# Fitting an antibody to a Campylobacter winged helix-turn-helix protein

This site asks a binder to cover nonpolar side chains on several helices, satisfy the exposed backbone of a loop, and accommodate charges of both signs nearby. It belongs to a winged helix-turn-helix domain-containing protein from Campylobacter, and the binder is an antibody Fv.

Target: MLKSPIEVAKEVLERKKEALNPNKMYHIANEMGLTKELNLNGKTPWSSFAAMIYMDIKKIQIAFLK

Starting design: VH: QVQLQESGPGLVKPSETLSLTCTVSGGSISNGNYFWGWIRQPPGKGLEWIGSIYHTGSTKYNPSLKSRVTISVDTSKNQFSLKMNSMTAADTAVYYCAREPVIVVGPGRVILLRLVDYWGQGTLVTVSS VL: QSALTQPPSVSGAPGQRVAISCTGSSAFNEEQMIAHWYQQLPRTAPKLLIYGDSIRSSGVPDRFSGSQSGTSASLVITGLQPEDEADYFCQSLDDDEDQGVFGTGTKVTVL

The predicted pose of the binder on its target:
């Protein structure tokens, strides 16, 4: 089953108990074998991962950026 | 509306310690959706991130400044503070406090975004040689 | 120390298009360069303009747009207006120490 970048981020943070940025999260997720669950088929899937996390913020941006 | 206000001395002697406080109003510093940061800008120059703190006391620091910087938080006063030791003329700058949004995905599980959505007015700190 | 390089200045007449580049040094992981952009009007604090390369902050007009290609990010202003005269800074999260590194800054002059 495919997972969103936020769902993968949750799994990474379950193992790592520190605040992490998307760059570090992709690297750790790759070591955990989670990046295949993202279905990111472009030439730069790590870029797509980070961009999708920032797009999720936009969905809640009024409550978050006020 | 949230407001951030820097306070502290505008003049510091060389080798002494800078101490600045940021007072947060219109919002709570204990809000887990934010880190609270310090950024400086030498006159006519660019921006340099100093460090930031979570309401729990957890800190992140610019590695080039880490040895002489301490950031602290006082949630009961809705304030966070910067101390910077061994000031030199190169440290003359406008100092800003900053609000840095994060994404909370669970208890103790935070995604750092490394962006600033709200800035204080800034306070000029001059180091007189 | 890592730095993001921006042109020192760009200029344009009202109504024109200007572009500001933000280029990472070899210290950045080029695979994960994400840029935020800030506008700093004279004698004021910066304000967030664009985050996540291309997402406009609330209230920012759509004549401001951002993009990313490889190790470089770009801010574009179309329909340049006198109030756009300001300094513009990029910021990236590609630093290994979980910090956002700011660019060198670009002064936009409206002719």

All structures and binding effects here are computed predictions, with no experimental measurements behind them. Numbering is sequential along each chain. Antibody residues carry a VH or VL label, and unlabelled residues belong to the target.

Initially, the long CDR-H3 loop covers nonpolar residues such as Leu13, Pro22 and Ile57 and pairs with the backbone of Leu20, while several VL residues gather around Tyr54. Each trial modifies the current lead, the best design so far.

## Trial 1: VL Q32S/I34R

In CDR-L1, VL Gln32 has no stable target contact, and VL Ile34 rests against Tyr54. Given these mutations, the model expects improved binding, and both are carried forward.

VL Ser32 meets Thr44 and hydrogen-bonds to Ser47, while VL Arg34 reaches Ala51 and bonds to the Ser47 backbone. Polar side chains seem to suit this patch, although VH Val110 loses its backbone bond to Leu20.

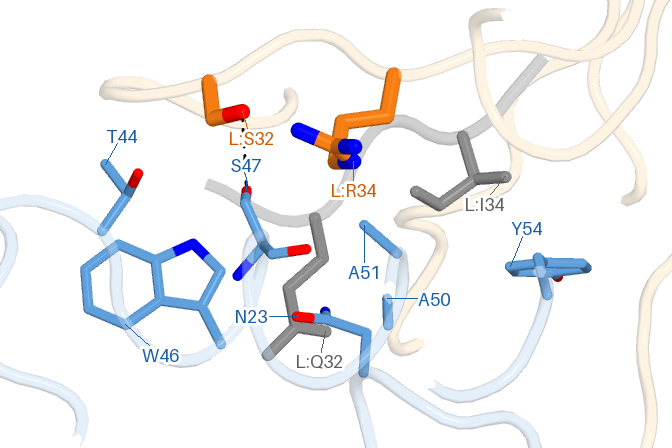
VL Q32S/I34R near Thr44, Ser47 and Tyr54, with old side chains gray, new ones orange and target residues blue. In every panel, a dashed line is a polar contact in that particular model; some don't hold up in repeat predictions, and the text doesn't count them.

## Trial 2: VH V105L and VL R34I

VH Val105 in CDR-H3 touches Lys10, and VL Arg34 engages Ser47 and Ala51. Following these mutations, the target is predicted to be bound worse than by the current lead.

VH Leu105 adds Ile6 and Ala9, while VL Ile34 returns to Tyr54. Giving up the hydrogen bond to Ser47 may outweigh the added packing.

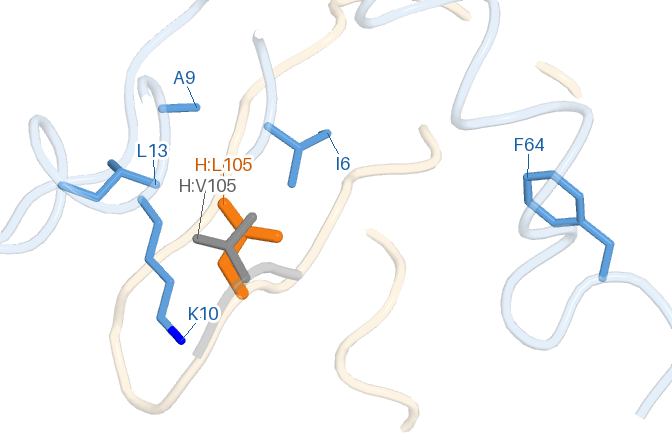
VH V105L beside Ile6, Ala9 and Lys10.

## Trial 3: VL Y51F/L93V

Framework residue VL Tyr51 grazes Tyr54 and Ile57, and VL Leu93 in CDR-L3 leans on Tyr54. For this variant, predicted affinity falls.

VL Phe51 settles against Ile57, VL Val93 meets Asn21 instead of Tyr54, and VL Arg34 loses its Serei backbone bond to Ser47. Trimming both side chains may loosen the VL side of the interface.

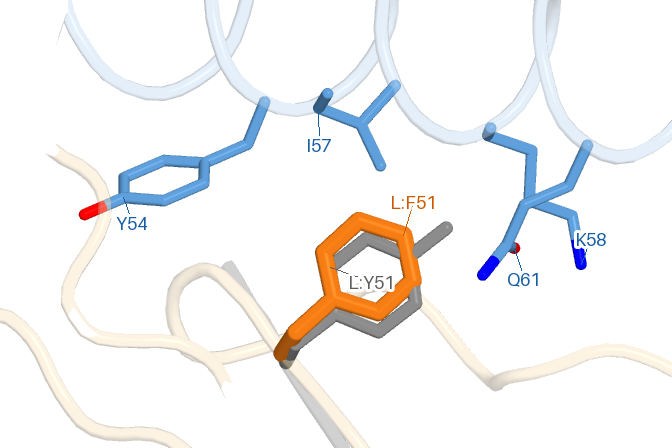
VL Y51F near Tyr54 and Ile57.

## Trial 4: VL D95T/D98Y

In CDR-L3, VL Asp95 bonds through its backbone to Asn21, which VL Asp98 only brushes. With these mutations in place, the binder is predicted to underperform the current lead by a wide margin.

The complex cannot be modelled reliably, so no new contacts explain this. Removing two negative charges might disturb the loop or its attraction to the target.

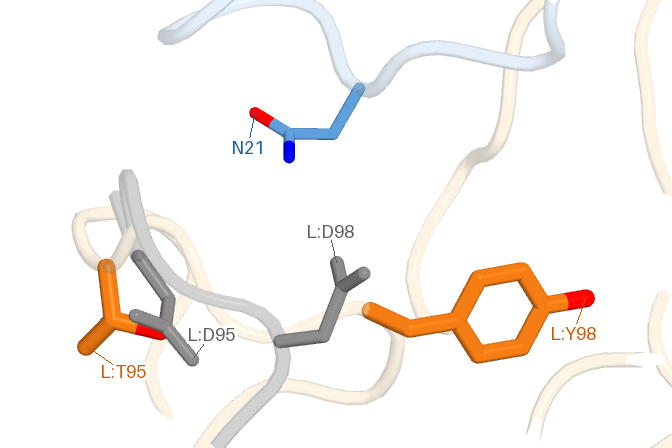
VL D95T/D98Y with Asn21.

## Trial 5: VH N33S/L113P and VL H36L

VH Asn33 in CDR-H1 skims Gln61. VH Leu113 covers Tyr54 and Ile57 and bonds through its backbone to Tyr54, which VL His36 also touches. Together, the mutations push predicted binding sharply downward.

No trustworthy arrangement emerges. Proline restricts the backbone and lacks an amide hydrogen, making it a plausible cause, though not an isolated one.

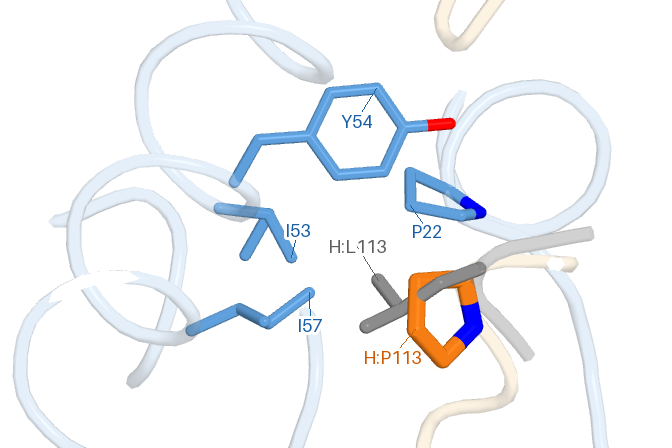
VH L113P with Tyr54 and Ile57.

## Trial 6: VH R109L/L115M

In CDR-H3, VH Arg109 lies against Leu13 and forms a salt bridge with Glu14, but sits near the like-charged Lys17. VH Leu115 has no lasting contact. These mutations make the modelled antibody bind better, and both join the current lead.

VH Leu109 still touches Leu13 and Glu14, VH Met115 reaches Leu65, and VH Val110 regains its Leu20 bond. Reduced repulsion and added packing may more than repay the lost salt bridge.

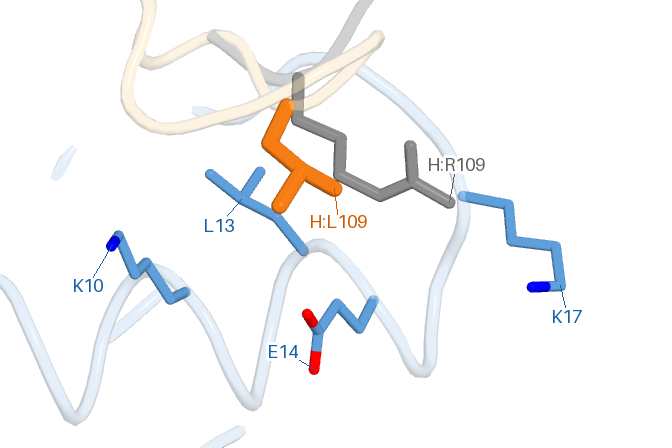
VH R109L near Leu13, Glu14 and Lys17.

## Trial 7: VH I103V/L112P

VH Ile103 touches Ile57, while VH Leu112 runs along Ala19, Leu20 and Asn21, pairing backbones with Leu20. Given these CDR-H3 mutations, the model expects greatly diminished binding.

VH Val103 adds Ile60, but the antibody shifts and both VH Pro112 and VH Val110 lack bonds to Leu20. Proline cannot donate a backbone hydrogen bond, which probably undoes the pairing.

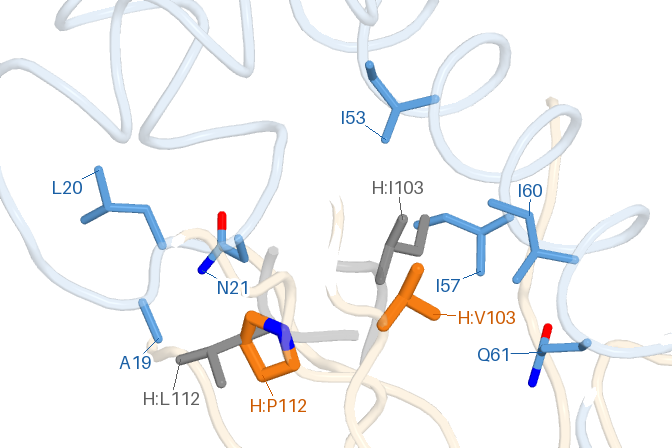
VH I103V/L112P with Leu20, Ile57 and Ile60.

## Trial 8: VH P101L/V105L and VL Y51E

VH Pro101 lightly touches Leu65, VH Val105 meets Ile6 and Lys10, and VL Tyr51 now rests on Leu65. Following these mutations, the target is expected to be bound about as well as by the current lead, which stays.

VL Glu51 forms a salt bridge with Lys58, VH Leu105 keeps the same partners, and VH Leu101 remains marginal. The new ion pair may only offset lost aromatic packing.

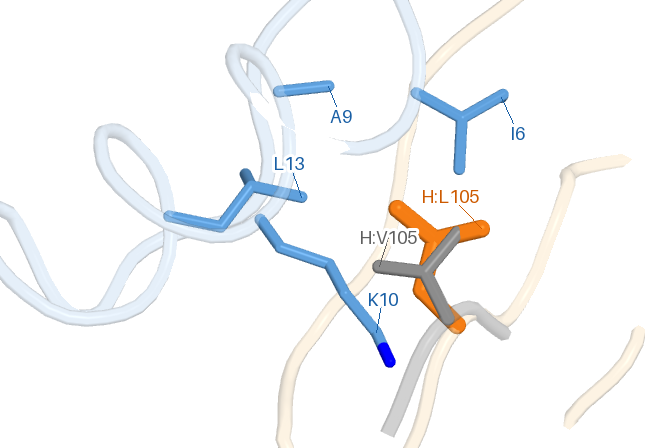
VH V105L with Ile6 and Lys10.

## Trial 9: VH F35V/D117L

VH Phe35 in CDR-H1 contacts Ala19, and VH Asp117 in CDR-H3 contacts Leu65. For this variant, computed affinity falls steeply.

VH Val35 loses touch with the target, VH Leu117 merely grazes Phe64, and the bond from VH Val110 to Leu20 disappears. The original residues may help hold CDR-H3 in shape.

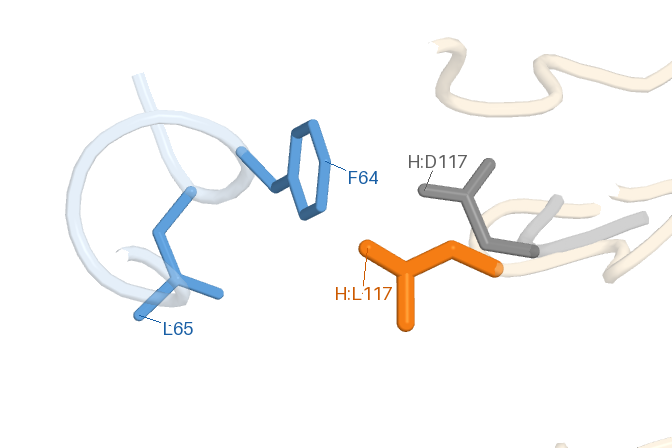
VH D117L near Phe64 and Leu65.

## Trial 10: VH N33D and VL G52R

VH Asn33 has faint contact with Gln61 and Phe64, as does VL Gly52 in CDR-L2 with Tyr54. With these mutations in place, the modelled binder underperforms the current lead.

VH Asp33 has no stable partner. VL Arg52 presses against Tyr54, while VH Leu113 loses its Tyr54 hydrogen bond and Ile57 contact, suggesting that arginine crowds an occupied area.

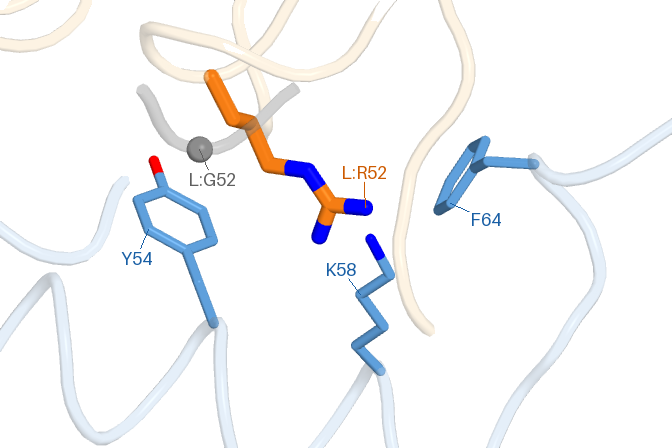
VL G52R near Tyr54 and Lys58.

## Trial 11: VH L109Y and VL D98N

VH Leu109 lies against Leu13 and Glu14. VL Asp98 now hydrogen-bonds to Asn21 and forms a salt bridge with Lys24. This pair of mutations pushes predicted binding far downward.

VH Tyr109 keeps the same neighbors, and VL Asn98 retains the hydrogen bond but forfeits the salt bridge. VH Val110 also releases Leu20. Lost charge, added bulk or both could be responsible.

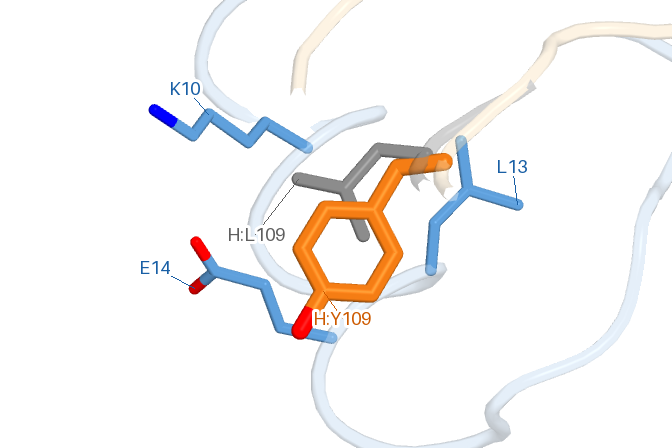
VH L109Y beside Leu13 and Glu14.

## Trial 12: VL R34T/L93F

VL Arg34 hydrogen-bonds to Ser47, and VL Leu93 touches Tyr54. The mutations leave predicted binding about the same, so neither is kept.

VL Thr34 bonds to Asn23 and contacts Tyr54, while VL Phe93 meets Asn21. CDR-L1 gains contact with Trp46, but VH Lys60 loses Glu18 and Ala19, so gains and losses may cancel.

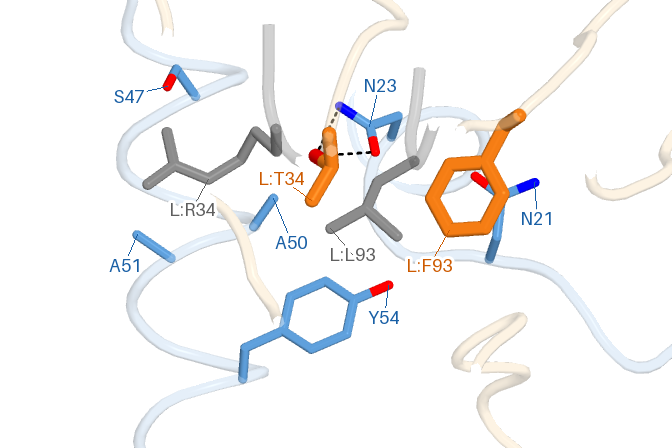
VL R34T/L93F with Asn21, Asn23, Ser47 and Tyr54.

## Trial 13: VH V105L/R114G and VL G100P

VH Val105 contacts Ile6 and Lys10, VH Arg114 touches Asn21, and VL Gly100 in CDR-L3 has no steady partner. Given these mutations, the model expects greatly improved binding, and all three are carried forward.

The antibody shifts, and VH Leu105 adds Ala9 and Phe64 while VH Met115 reaches Tyr54. Neither VH Gly114 nor VL Pro100 holds the target directly. Since VH V105L brings no gain in its earlier combinations, glycine and proline may reshape the loops so that leucine fits better.

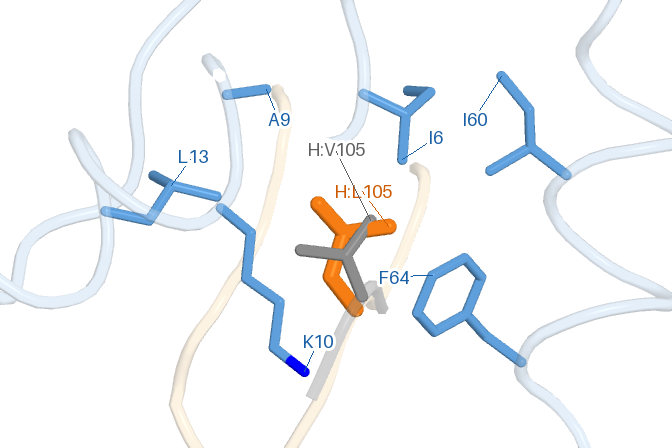
VH V105L among Ile6, Ala9, Lys10 and Phe64.

## Trial 14: VH L113I and VL L93Q

VH Leu113 covers Tyr54 and Ile57 and bonds to Tyr54, while VL Leu93 now just brushes Asn21. Following these mutations, the target is predicted to be bound far worse than by the current lead.

Local contacts change little and do not explain the drop. The antibody shifts, however, losing contacts with Gln61 and Phe64, perhaps because isoleucine's branching or glutamine's polarity alters loop packing.

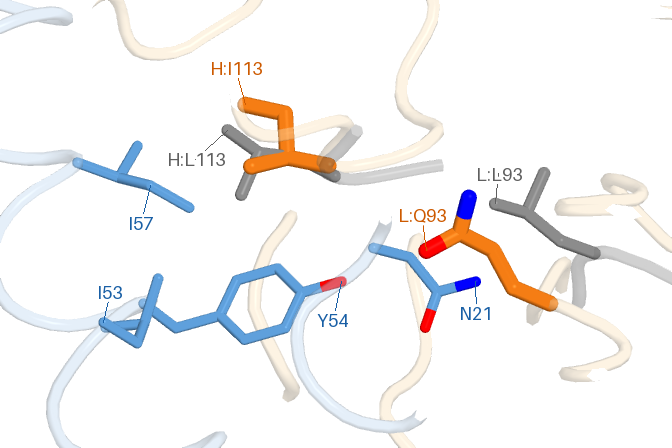
VH L113I and VL L93Q with Asn21, Tyr54 and Ile57.

## Trial 15: VH I111V and VL H36Y

VH Ile111 sits against Pro22 and Met25, and VL His36 against Tyr54. For this variant, predicted affinity falls.

VH Val111 keeps its partners and adds Ile57, but VL Tyr36 scarcely meets Tyr54. The antibody moves and sheds contacts with Ile60 and Gln61, suggesting that side-chain size matters at one or both positions.

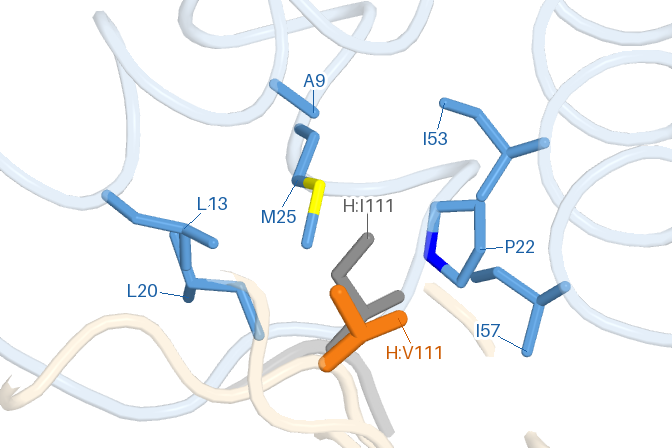
VH I111V near Pro22, Met25 and Ile57.

## Trial 16: VH L105F and VL H36M/Y51K

VH Leu105 contacts Ile6, Ala9, Lys10 and Phe64. VL His36 touches Tyr54, and VL Tyr51 touches Tyr54 and Ile57. With these mutations in place, the binder is predicted to fall far short of the current lead.

VH Phe105 trades Ala9 for Leu13, both VL replacements keep their partners, and VL Arg34 loses Ser47. These modest changes do not explain so large a loss.

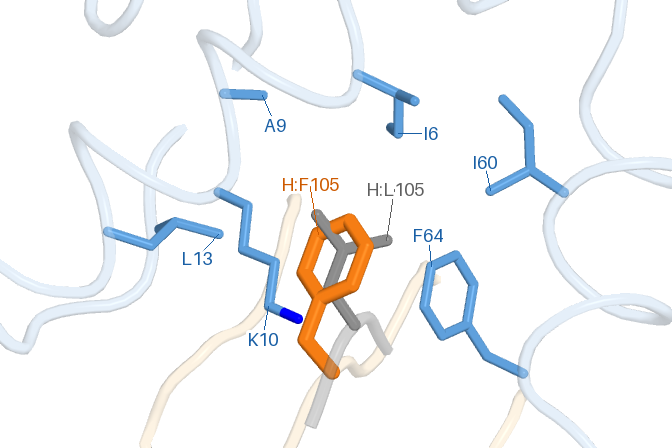
VH L105F among Ile6, Ala9, Leu13 and Phe64.

## The resulting design

The best design comes from trial 13, carries VH V105L/R109L/R114G/L115M and VL Q32S/I34R/G100P, and is predicted to bind far better than the start.

Final design: VH: QVQLQESGPGLVKPSETLSLTCTVSGGSISNGNYFWGWIRQPPGKGLEWIGSIYHTGSTKYNPSLKSRVTISVDTSKNQFSLKMNSMTAADTAVYYCAREPVIVLGPGLVILLGMVDYWGQGTLVTVSS VL: QSALTQPPSVSGAPGQRVAISCTGSSAFNEESMRAHWYQQLPRTAPKLLIYGDSIRSSGVPDRFSGSQSGTSASLVITGLQPEDEADYFCQSLDDDEDQPVFGTGTKVTVL

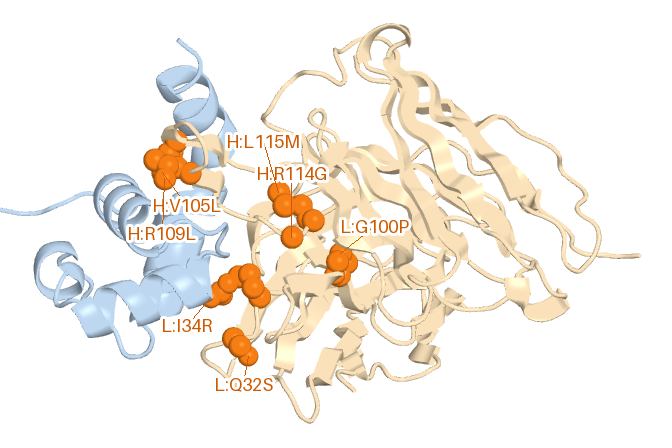
The final complex, with the target pale blue, the binder pale orange and side chains that differ from the start as orange spheres.

## What this target wants

The predictions favor an aliphatic CDR-H3 surface: VH Leu105 between Ile6 and Phe64, VH Leu109 on Leu13, VH Ile111 on Pro22 and Met25, and VH Leu113 on Tyr54 and Ile57. The backbones of VH Val110 and VH Leu112 pair with Leu20.

Around this core, they favor polar VL residues at positions 32 and 34 near Asn23 and Ser47, an acidic VL Asp98 facing Lys24, and the rings of VL His36 and VL Tyr51 beside Tyr54. Positions without direct contact, such as VH Gly114 and VL Pro100, may help set the fit.

They disfavor variants with proline at VH 112 or 113, aromatic bulk at VH 105 or 109, arginine at VL 52, or no charge at VL 98. Because every trial combines mutations, these preferences for individual positions remain inferences.